An exposed patch of greasy side chains with charges scattered around it sets a binder two tasks: to cover the nonpolar surface closely, and to leave no charged group stranded without water or a partner. The site considered here, on a shufflon-specific DNA recombinase from the Agrobacterium tumefaciens complex, is such a patch, built from helices and loops. The binder was a nanobody of 116 residues. All structures and outcomes below are model predictions, and none has been checked by experiment.

The target sequence: MLRRHELAYRTMIGLSQQDIASFRDKRLQSVAPSTTVRELASLSHVVEVAIRDWGLPLAKNVAKMVRRPVIREEPSSCTR

The starting nanobody: QVQLVESGGGLVQPRGSLRLSCAASGFTDIPMLMSWYRQAPGKEREMVSTILIPFDSTNYSDSVKGRFTISRDNAKNTVYLHMNSLKPEDTAVYYCNAMSESENPWGQGTQVTVSS

Backbone model:
């Protein structure tokens, strides 16, 4: 029964804005806001590739719709 | 320094099964996406399956949906492709790809051959 093995695995079609916000909030407990911003940017990029290049039927890139945390200590740097 | 190493390919009869592995090392940023692609002789490389790492969310091409399953080992940076009900048209070199913010490496590929 394949469904039992995939209960921990969701389709990318089911990815929601709430899922991304929960990821952000969880990461903020472990890493600096600047790290979380970079991780959200990376997620936005890979979701965009999935929509554009693989035809994933998402109406919008939900990773772009999530509010970024405030960064107090790292003005924009050349690493971005 | 960044490396993806595929293994598990081989020769298999139709309706057989194989498990491919992709071990990742040397990443400076965590990979967000790991994917399996394949390329048959004379054809373009095509996406087979992908997993979005933070959510373990998956996608499959229509040609493999229901037959192939992508998974990963939570304790290791290793992704698997479980291939069942193999057909001759699944014959290809299978490549692992990973995408992080700063790196997008490919593995060297592993040959899968499904004989008649």
């Amino acid at each position: 029964m394949l469904r039992r093995h995939e209960l921990a695995y969701r389709t990318m079609i089911g990815l929601s804005q709430q899922d991304i916000a929960s990821f952000r909030d969880k990461r903020l407990q472990s890493v600096a806001p600047s790290t979380t911003v970079r991780e959200l940017a990376s997620l936005s990029h890979v979701v965009e590739v999935a929509i554009r290049d693989w035809g994933l039927p998402l109406a919008k890139n939900v990773a772009k719709m999530v509010r970024r945390p405030v960064i107090r200590e790292e003005p924009s740097s050349c690493t971005r | 320094q960044v490396q993806l190493v595929e293994s598990g390919g081989g020769l298999v009869q139709p309706r057989g099964s194989l498990r491919l592995s992709c071990a990742a090392s040397g990443f400076t940023d965590i990979p967000m996406l790991m994917s399996w692609y394949r390329q048959a002789p004379g054809k373009e490389r095509e996406m087979v399956s992908t997993i979005l790492i933070p959510f373990d969310s998956t996608n499959y091409s229509d040609s493999v949906k229901g037959r192939f399953t992508i998974s990963r080992d939570n304790a290791k940076n290793t992704v698997y492709l479980h291939m069942n009900s193999l057909k001759p048209e699944d014959t290809a070199v299978y490549y692992c790809n990973a995408m992080s913010e700063s790196e997008n490496p490919w593995g060297q590929g592993t040959q899968v051959t499904v004989s008649s």

Residues are numbered sequentially along each chain, without an antibody numbering scheme. At the start, the nanobody's CDR2 lay along the target's Y9 to M12 loop and set L52 and F55 against nearby nonpolar side chains. CDR1 and CDR3 met the helical surface around target S42 and V46, while binder L33, Y37, M47 and T50 gathered around target W54. A script chose the swaps, and each mutant was compared with the working design, the best found up to that point. Swapped residues always belong to the binder.

The first mutant combined D29N in CDR1 with S57V and T58P in CDR2, and predicted affinity was about unchanged. Valine reached target R10 and T11 as well as M12, which serine already touched. However, neutral N29 gave up the salt bridge to target R38, and proline, which has no amide hydrogen, lost T58's backbone hydrogen bonds with R10 and M12. Gains and losses may have cancelled, and the starting design stayed.

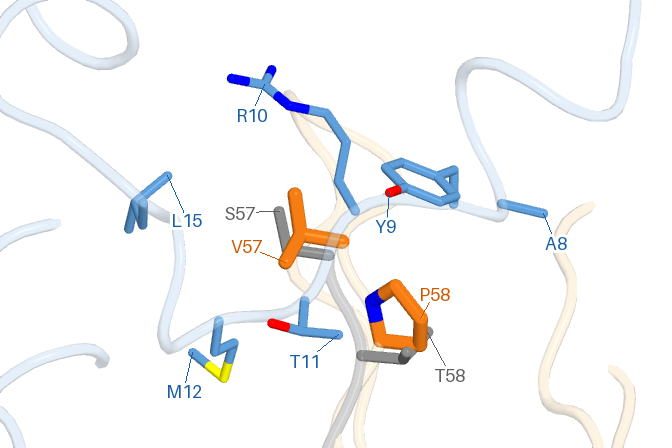
S57V and T58P beside target A8 to M12 and L15, with old side chains in gray, new ones in orange and target residues in blue. Throughout, dashed lines are the polar contacts of just the one model drawn; the discussion ignores those that don't recur across predictions.

With S35R in CDR1 and L52K and S57D in CDR2, the nanobody was less likely to bind, by the model. S35 had grazed target W54, L52 had rested against M12 and L43, and S57 against M12. The mutant could not be placed reliably, so its contacts are unknown, but three new charges facing nonpolar partners would plausibly be costly to strip of water.

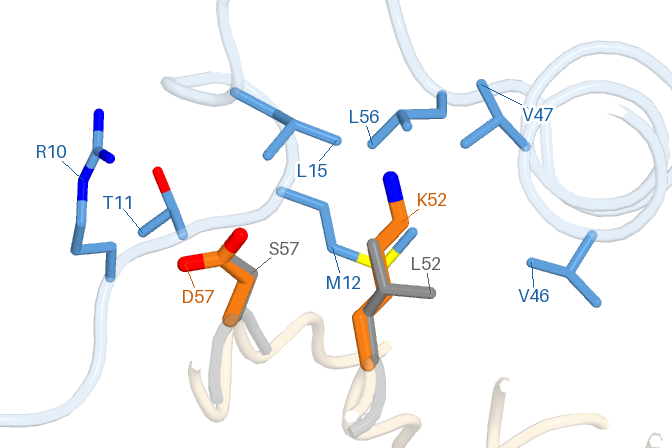
L52K and S57D, overlaid on the earlier pose, near target M12, L15 and V46.

The CDR2 pair L52T and N59Y was computed to be unfavorable. Both original residues had touched target M12, and no dependable structure emerged for their replacements. Threonine may have been too short to fill leucine's place, or tyrosine too bulky for asparagine's.

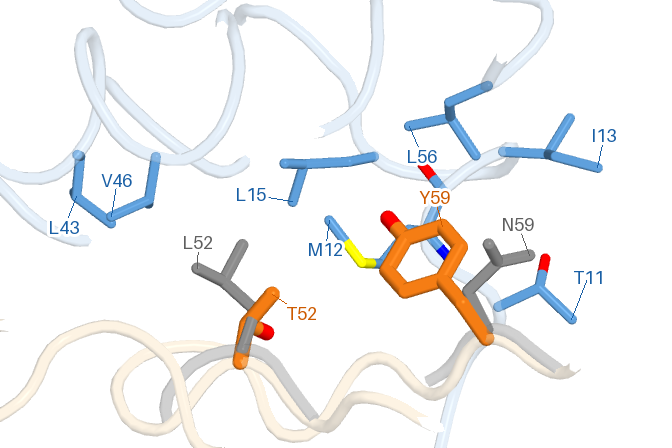
L52T and N59Y, superimposed on the earlier pose, with target M12, L15 and L43.

I51L and F55I, also in CDR2, left the modelled interaction about as strong as before. Isoleucine kept the ring's contacts with target L15, F23 and L43 but not with D19 and I20, while L51 lost hold of Y9. The nanobody shifted: its Y37, M47 and T50 left target W54, M47 and T50 met L7, and T50 hydrogen-bonded to T11. A smaller hydrophobe at 55 thus seemed tolerable in a different pose, though neither swap was kept.

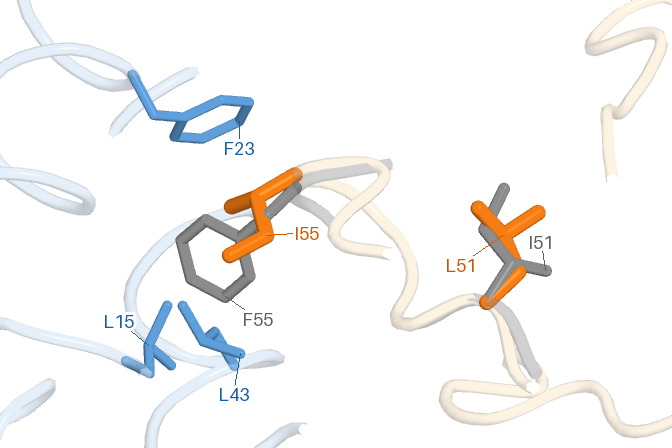
F55I and I51L, with the old binder overlaid on the new pose, and target L15, F23 and L43.

Predicted affinity decreased with L33D, P54L and M99V, one swap in each CDR. L33 had covered target V46 and W54, P54 had met F23, and M99 had spanned H45, V46 and V49. The model found no convincing arrangement for the mutant. A carboxylate against valine and tryptophan is a natural suspect, although the three effects cannot be separated.

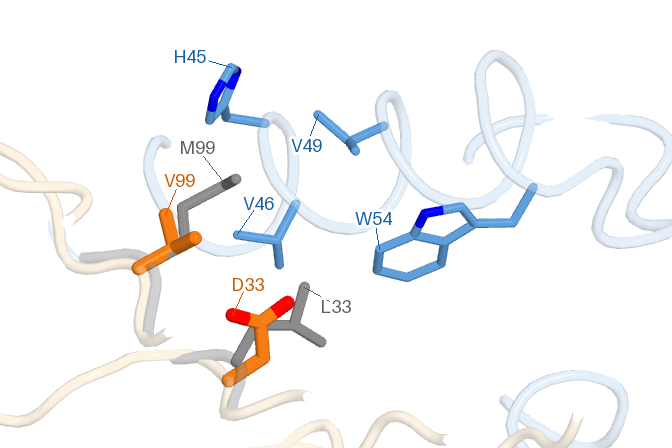
L33D and M99V, placed on the earlier pose, beside target H45, V46, V49 and W54.

A mutant carrying L33S, T50E and the CDR3 swap E101Y was inferior by the score. L33 and T50 had both leaned on target W54, and the backbone of E101 had hydrogen-bonded to S42. The new pose was too uncertain to read. Shrinking one neighbor of the tryptophan and charging another could have spoiled that nonpolar cluster, and the tyrosine's own effect remained hidden.

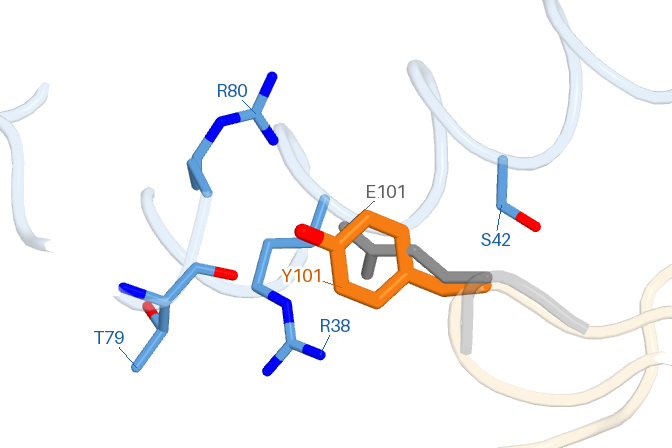
E101Y, overlaid on the earlier pose, with target R38, S42, T79 and R80.

F55R, made alone, weakened the modelled interaction. The phenyl ring had sat among target L15, D19, I20, F23 and L43, whereas the arginine mutant had no well-defined position. Although D19 offered an opposite charge, the surroundings were mostly hydrocarbon. Given the earlier tolerance of isoleucine, this spot appeared to need a nonpolar side chain more than an aromatic one specifically.

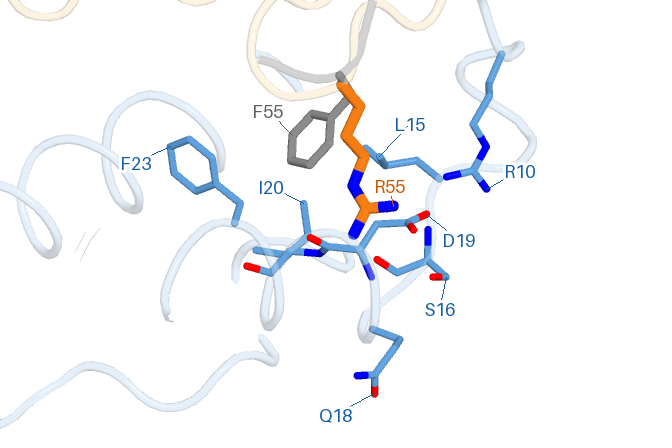
F55R, superimposed on the earlier pose, among target L15, D19, I20 and F23.

Next came L33I and I51T, which lowered predicted affinity. L33 had contacted target V46 and W54, and I51 had contacted Y9, but the model could not settle on a complex for the mutant. Isoleucine is as greasy as leucine, so its branching near the backbone may have fitted poorly, or the smaller, more polar threonine may have been responsible.

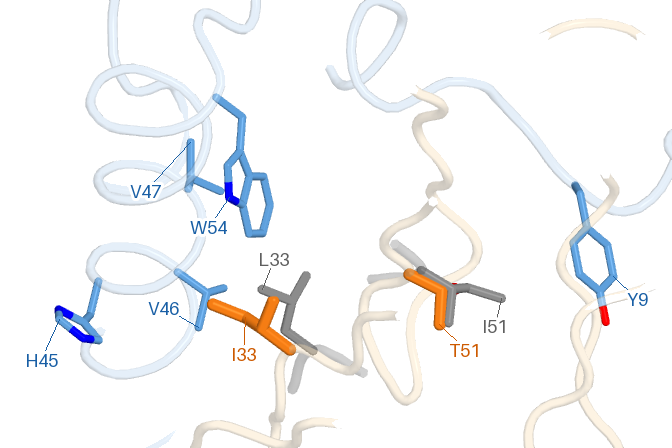
L33I and I51T, set on the earlier pose, with target Y9, V46 and W54.

E101Y on its own made the nanobody more likely to bind, by the model. The backbone hydrogen bond to target S42 survived, and the ring added contacts with R38 and A41. An aromatic face can lie along an arginine side chain, which may explain the benefit. In CDR1, I30 also gained target E39 and M32 gained F23. This became the working design, and it suggested that L33S, T50E or both had caused the earlier triple mutant's setback.

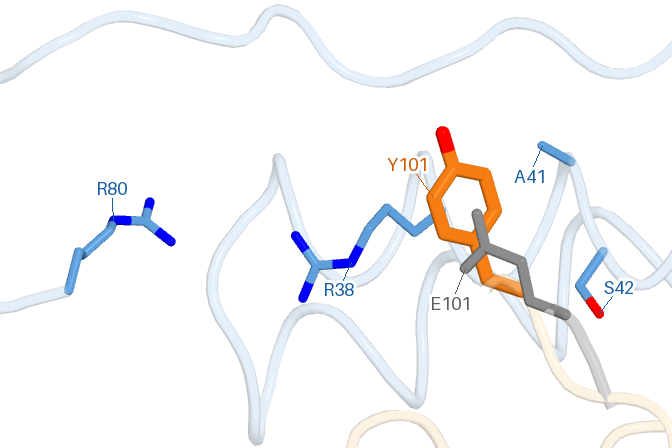
E101Y with target R38, A41, S42 and R80.

The CDR1 swap I30E made no appreciable difference to the score. Isoleucine had lain against target E39, while glutamate only brushed S42. As the pose moved, binder D29 traded its salt bridge with R38 for one with R27, P31 met L43 and L33 met A50, but M32 lost F23 and E39. The rearrangement apparently broke even, and I30E was set aside.

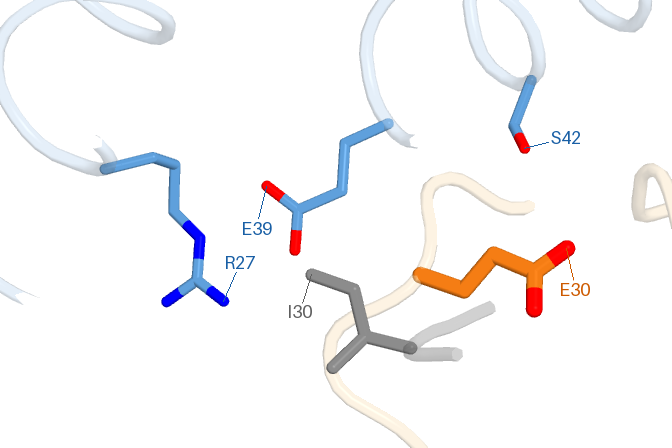
I30E near target R27, E39 and S42.

Predicted affinity increased with I30M and P31I in CDR1 plus T58I in CDR2. Flexible methionine kept target E39 and extended to F23 and R27. T58 had only skimmed T11 and M12 in the working design, whereas I58 lay against Y9 and made a backbone hydrogen bond with R10. Position 31 had no lasting contact before or after, and binder M32 and M99 both lost target V46. The new contacts at 30 and 58 were plausible contributors, but no swap was isolated. All three were carried forward.

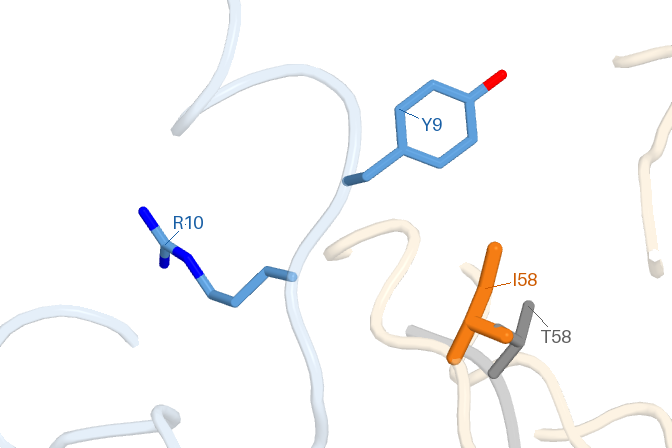
T58I alongside target Y9 and R10.

The modelled interaction got much weaker with T50V and L52Y in CDR2. T50 had adjoined target W54, and L52 had nestled among M12, L43 and V46. No trustworthy pose was obtained. Valine is close to threonine in size, so crowding by the tyrosine seems the likelier cause, though the loss of threonine's hydroxyl could also have mattered.

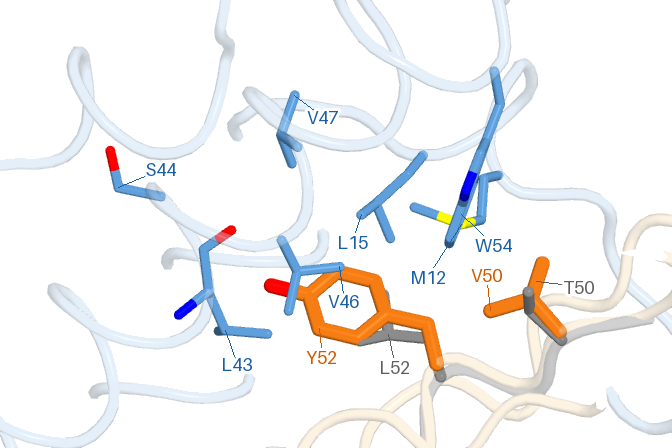
T50V and L52Y, overlaid on the earlier pose, with target M12, L43, V46 and W54.

D29W, T50Q and L52S together were computed to be strongly unfavorable. By then D29 made only glancing contact with target R38, while T50 and L52 held the contacts just described. The mutant's placement was again unresolved. Serine would leave much of leucine's space empty, and glutamine would bring a longer polar group up to W54. Charged, smaller and larger replacements for L52 had all fared poorly, though always in company with other swaps.

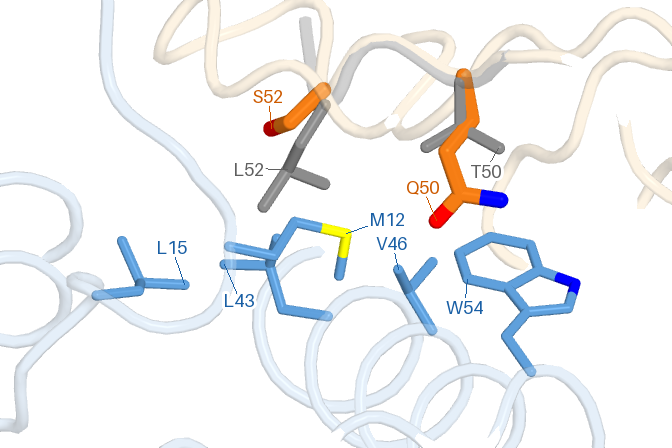
L52S and T50Q, superimposed on the earlier pose, near target M12, L43, V46 and W54.

Combining M32Q, S57Q and M99H, across the three CDRs, gave a design far inferior by the score. Q32 hydrogen-bonded to target S42 and to the backbone of E39 and L43, but lost methionine's contact with F23. Q57 moved from M12 to T11, and H99 from H45 to V46. In the shifted pose, binder N59 gained T11, but L33 left W54 and I58 lost both Y9 and its backbone bond with R10. The new hydrogen bonds apparently could not make up for those losses.

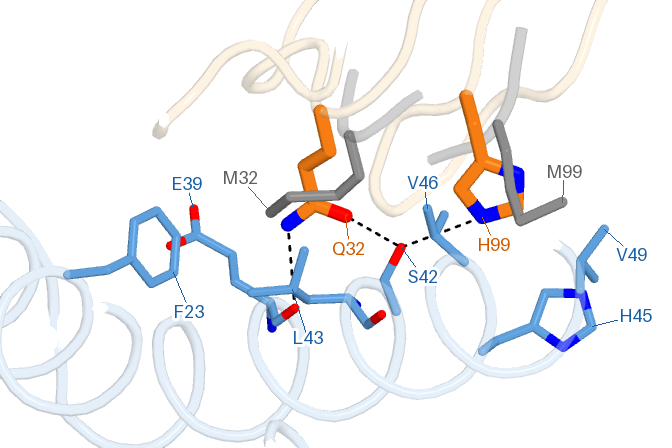
M32Q and M99H with target F23, E39, S42, L43, H45 and V46.

M30Q in CDR1 with D56M in CDR2 left the nanobody less likely to bind, by the model. Glutamine exchanged methionine's contacts with target F23, R27 and E39 for a backbone hydrogen bond to S42. M56 found no regular partner, where aspartate had lightly touched Y9 and R10. The nanobody slid, with M47 and T50 meeting target L7 and L52 meeting L15, while Y37, M47 and T50 released W54. A similar departure from W54 had been neutral earlier, so the loss of M30's contacts may have mattered more.

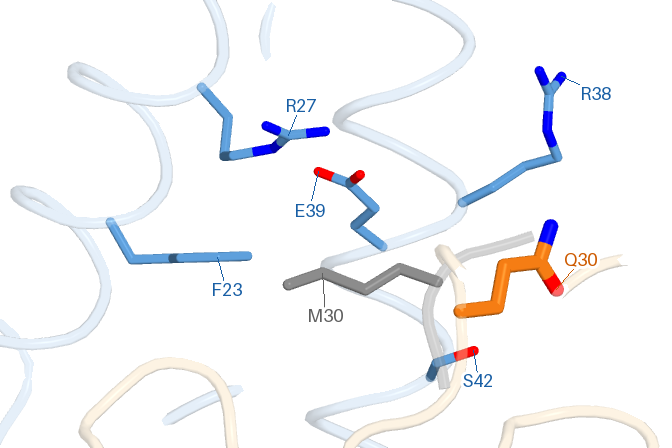
M30Q with target F23, R27, R38, E39 and S42.

The single CDR2 swap P54V reduced predicted affinity. Proline and valine both touched target F23, so the contacts do not explain the result. Proline restricts the backbone and may have helped hold the loop in shape.

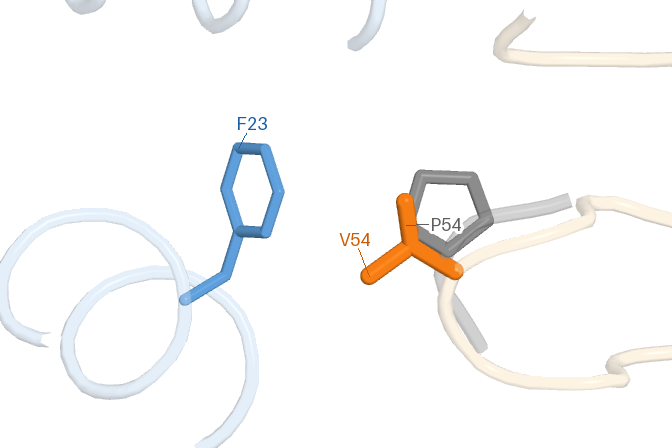
P54V next to target F23.

With L33V, D56I and the CDR3 swap S100Q, predicted affinity fell steeply. The shorter V33 kept target V46 but no longer reached W54, and binder M30 lost F23. I56 only skirted the target's L7 to R10 stretch, and Q100, like serine, grazed S42. Little had been gained to offset the lost aromatic contacts, although no one swap can be blamed.

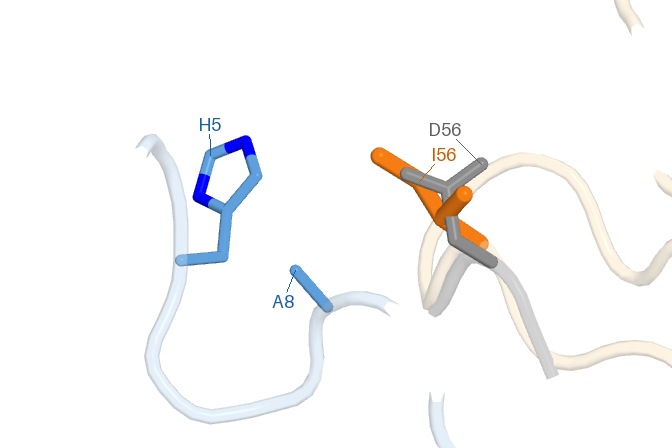
D56I near target H5 and A8.

S57I in CDR2 with E103R in CDR3 strengthened the modelled interaction. Serine had touched only target M12, while isoleucine spread across R10, T11, M12 and L15, much as valine had begun to do in the first mutant. Binder N59 gained a hydrogen bond to the backbone of M12, and M30 lost E39. Position 103 had no persistent contact in either form. The wider coverage by I57 is the more visible explanation, though the charge reversal may have contributed. Both swaps were kept.

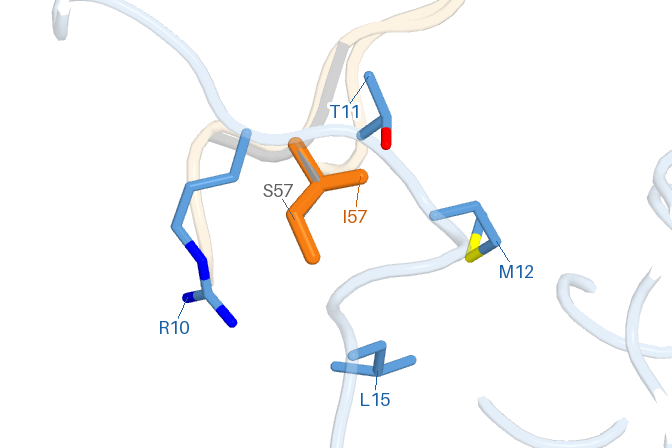
S57I beside target R10, T11, M12 and L15.

That mutant was the best overall, far superior to the start by the score and with a confidently predicted interface. It carried I30M, P31I, S57I, T58I, E101Y and E103R.

The final nanobody: QVQLVESGGGLVQPRGSLRLSCAASGFTDMIMLMSWYRQAPGKEREMVSTILIPFDIINYSDSVKGRFTISRDNAKNTVYLHMNSLKPEDTAVYYCNAMSYSRNPWGQGTQVTVSS

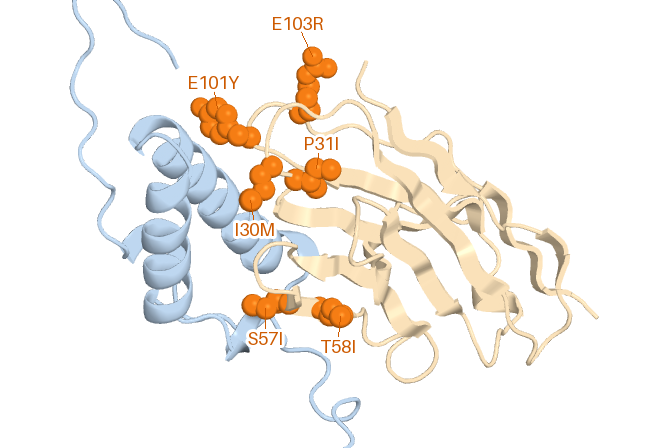
The final complex, with the target in pale blue, the nanobody in pale orange and the side chains that differ from the start as orange spheres.

For this target, the predictions favor a well-fitted nonpolar surface centered on CDR2. That means leucine at binder position 52 against target M12, L43 and V46, proline at 54 beside F23, and a sizeable hydrophobe at 55 among L15, I20, F23 and L43. Along the target's Y9 to M12 loop, they favor isoleucines at 57 and 58, with backbone hydrogen bonding to R10. Around target W54, the best design retained L33, T50 and the framework's Y37 and M47. Methionines at 30, 32 and 99 covered the helical surface, and tyrosine at 101, lying against target R38, was the only gain traced to a single swap.

The predictions argue against arginine at 55 and valine at 54. Less firmly, because the swaps came in groups, they discourage replacing L33, T50 or L52, putting charged or longer polar side chains at 57, and exchanging the CDR1 methionines for glutamine. Nearby charges on the target did not call for salt bridges: the final interface had none, and relied mostly on close nonpolar contact supported by hydrogen bonds.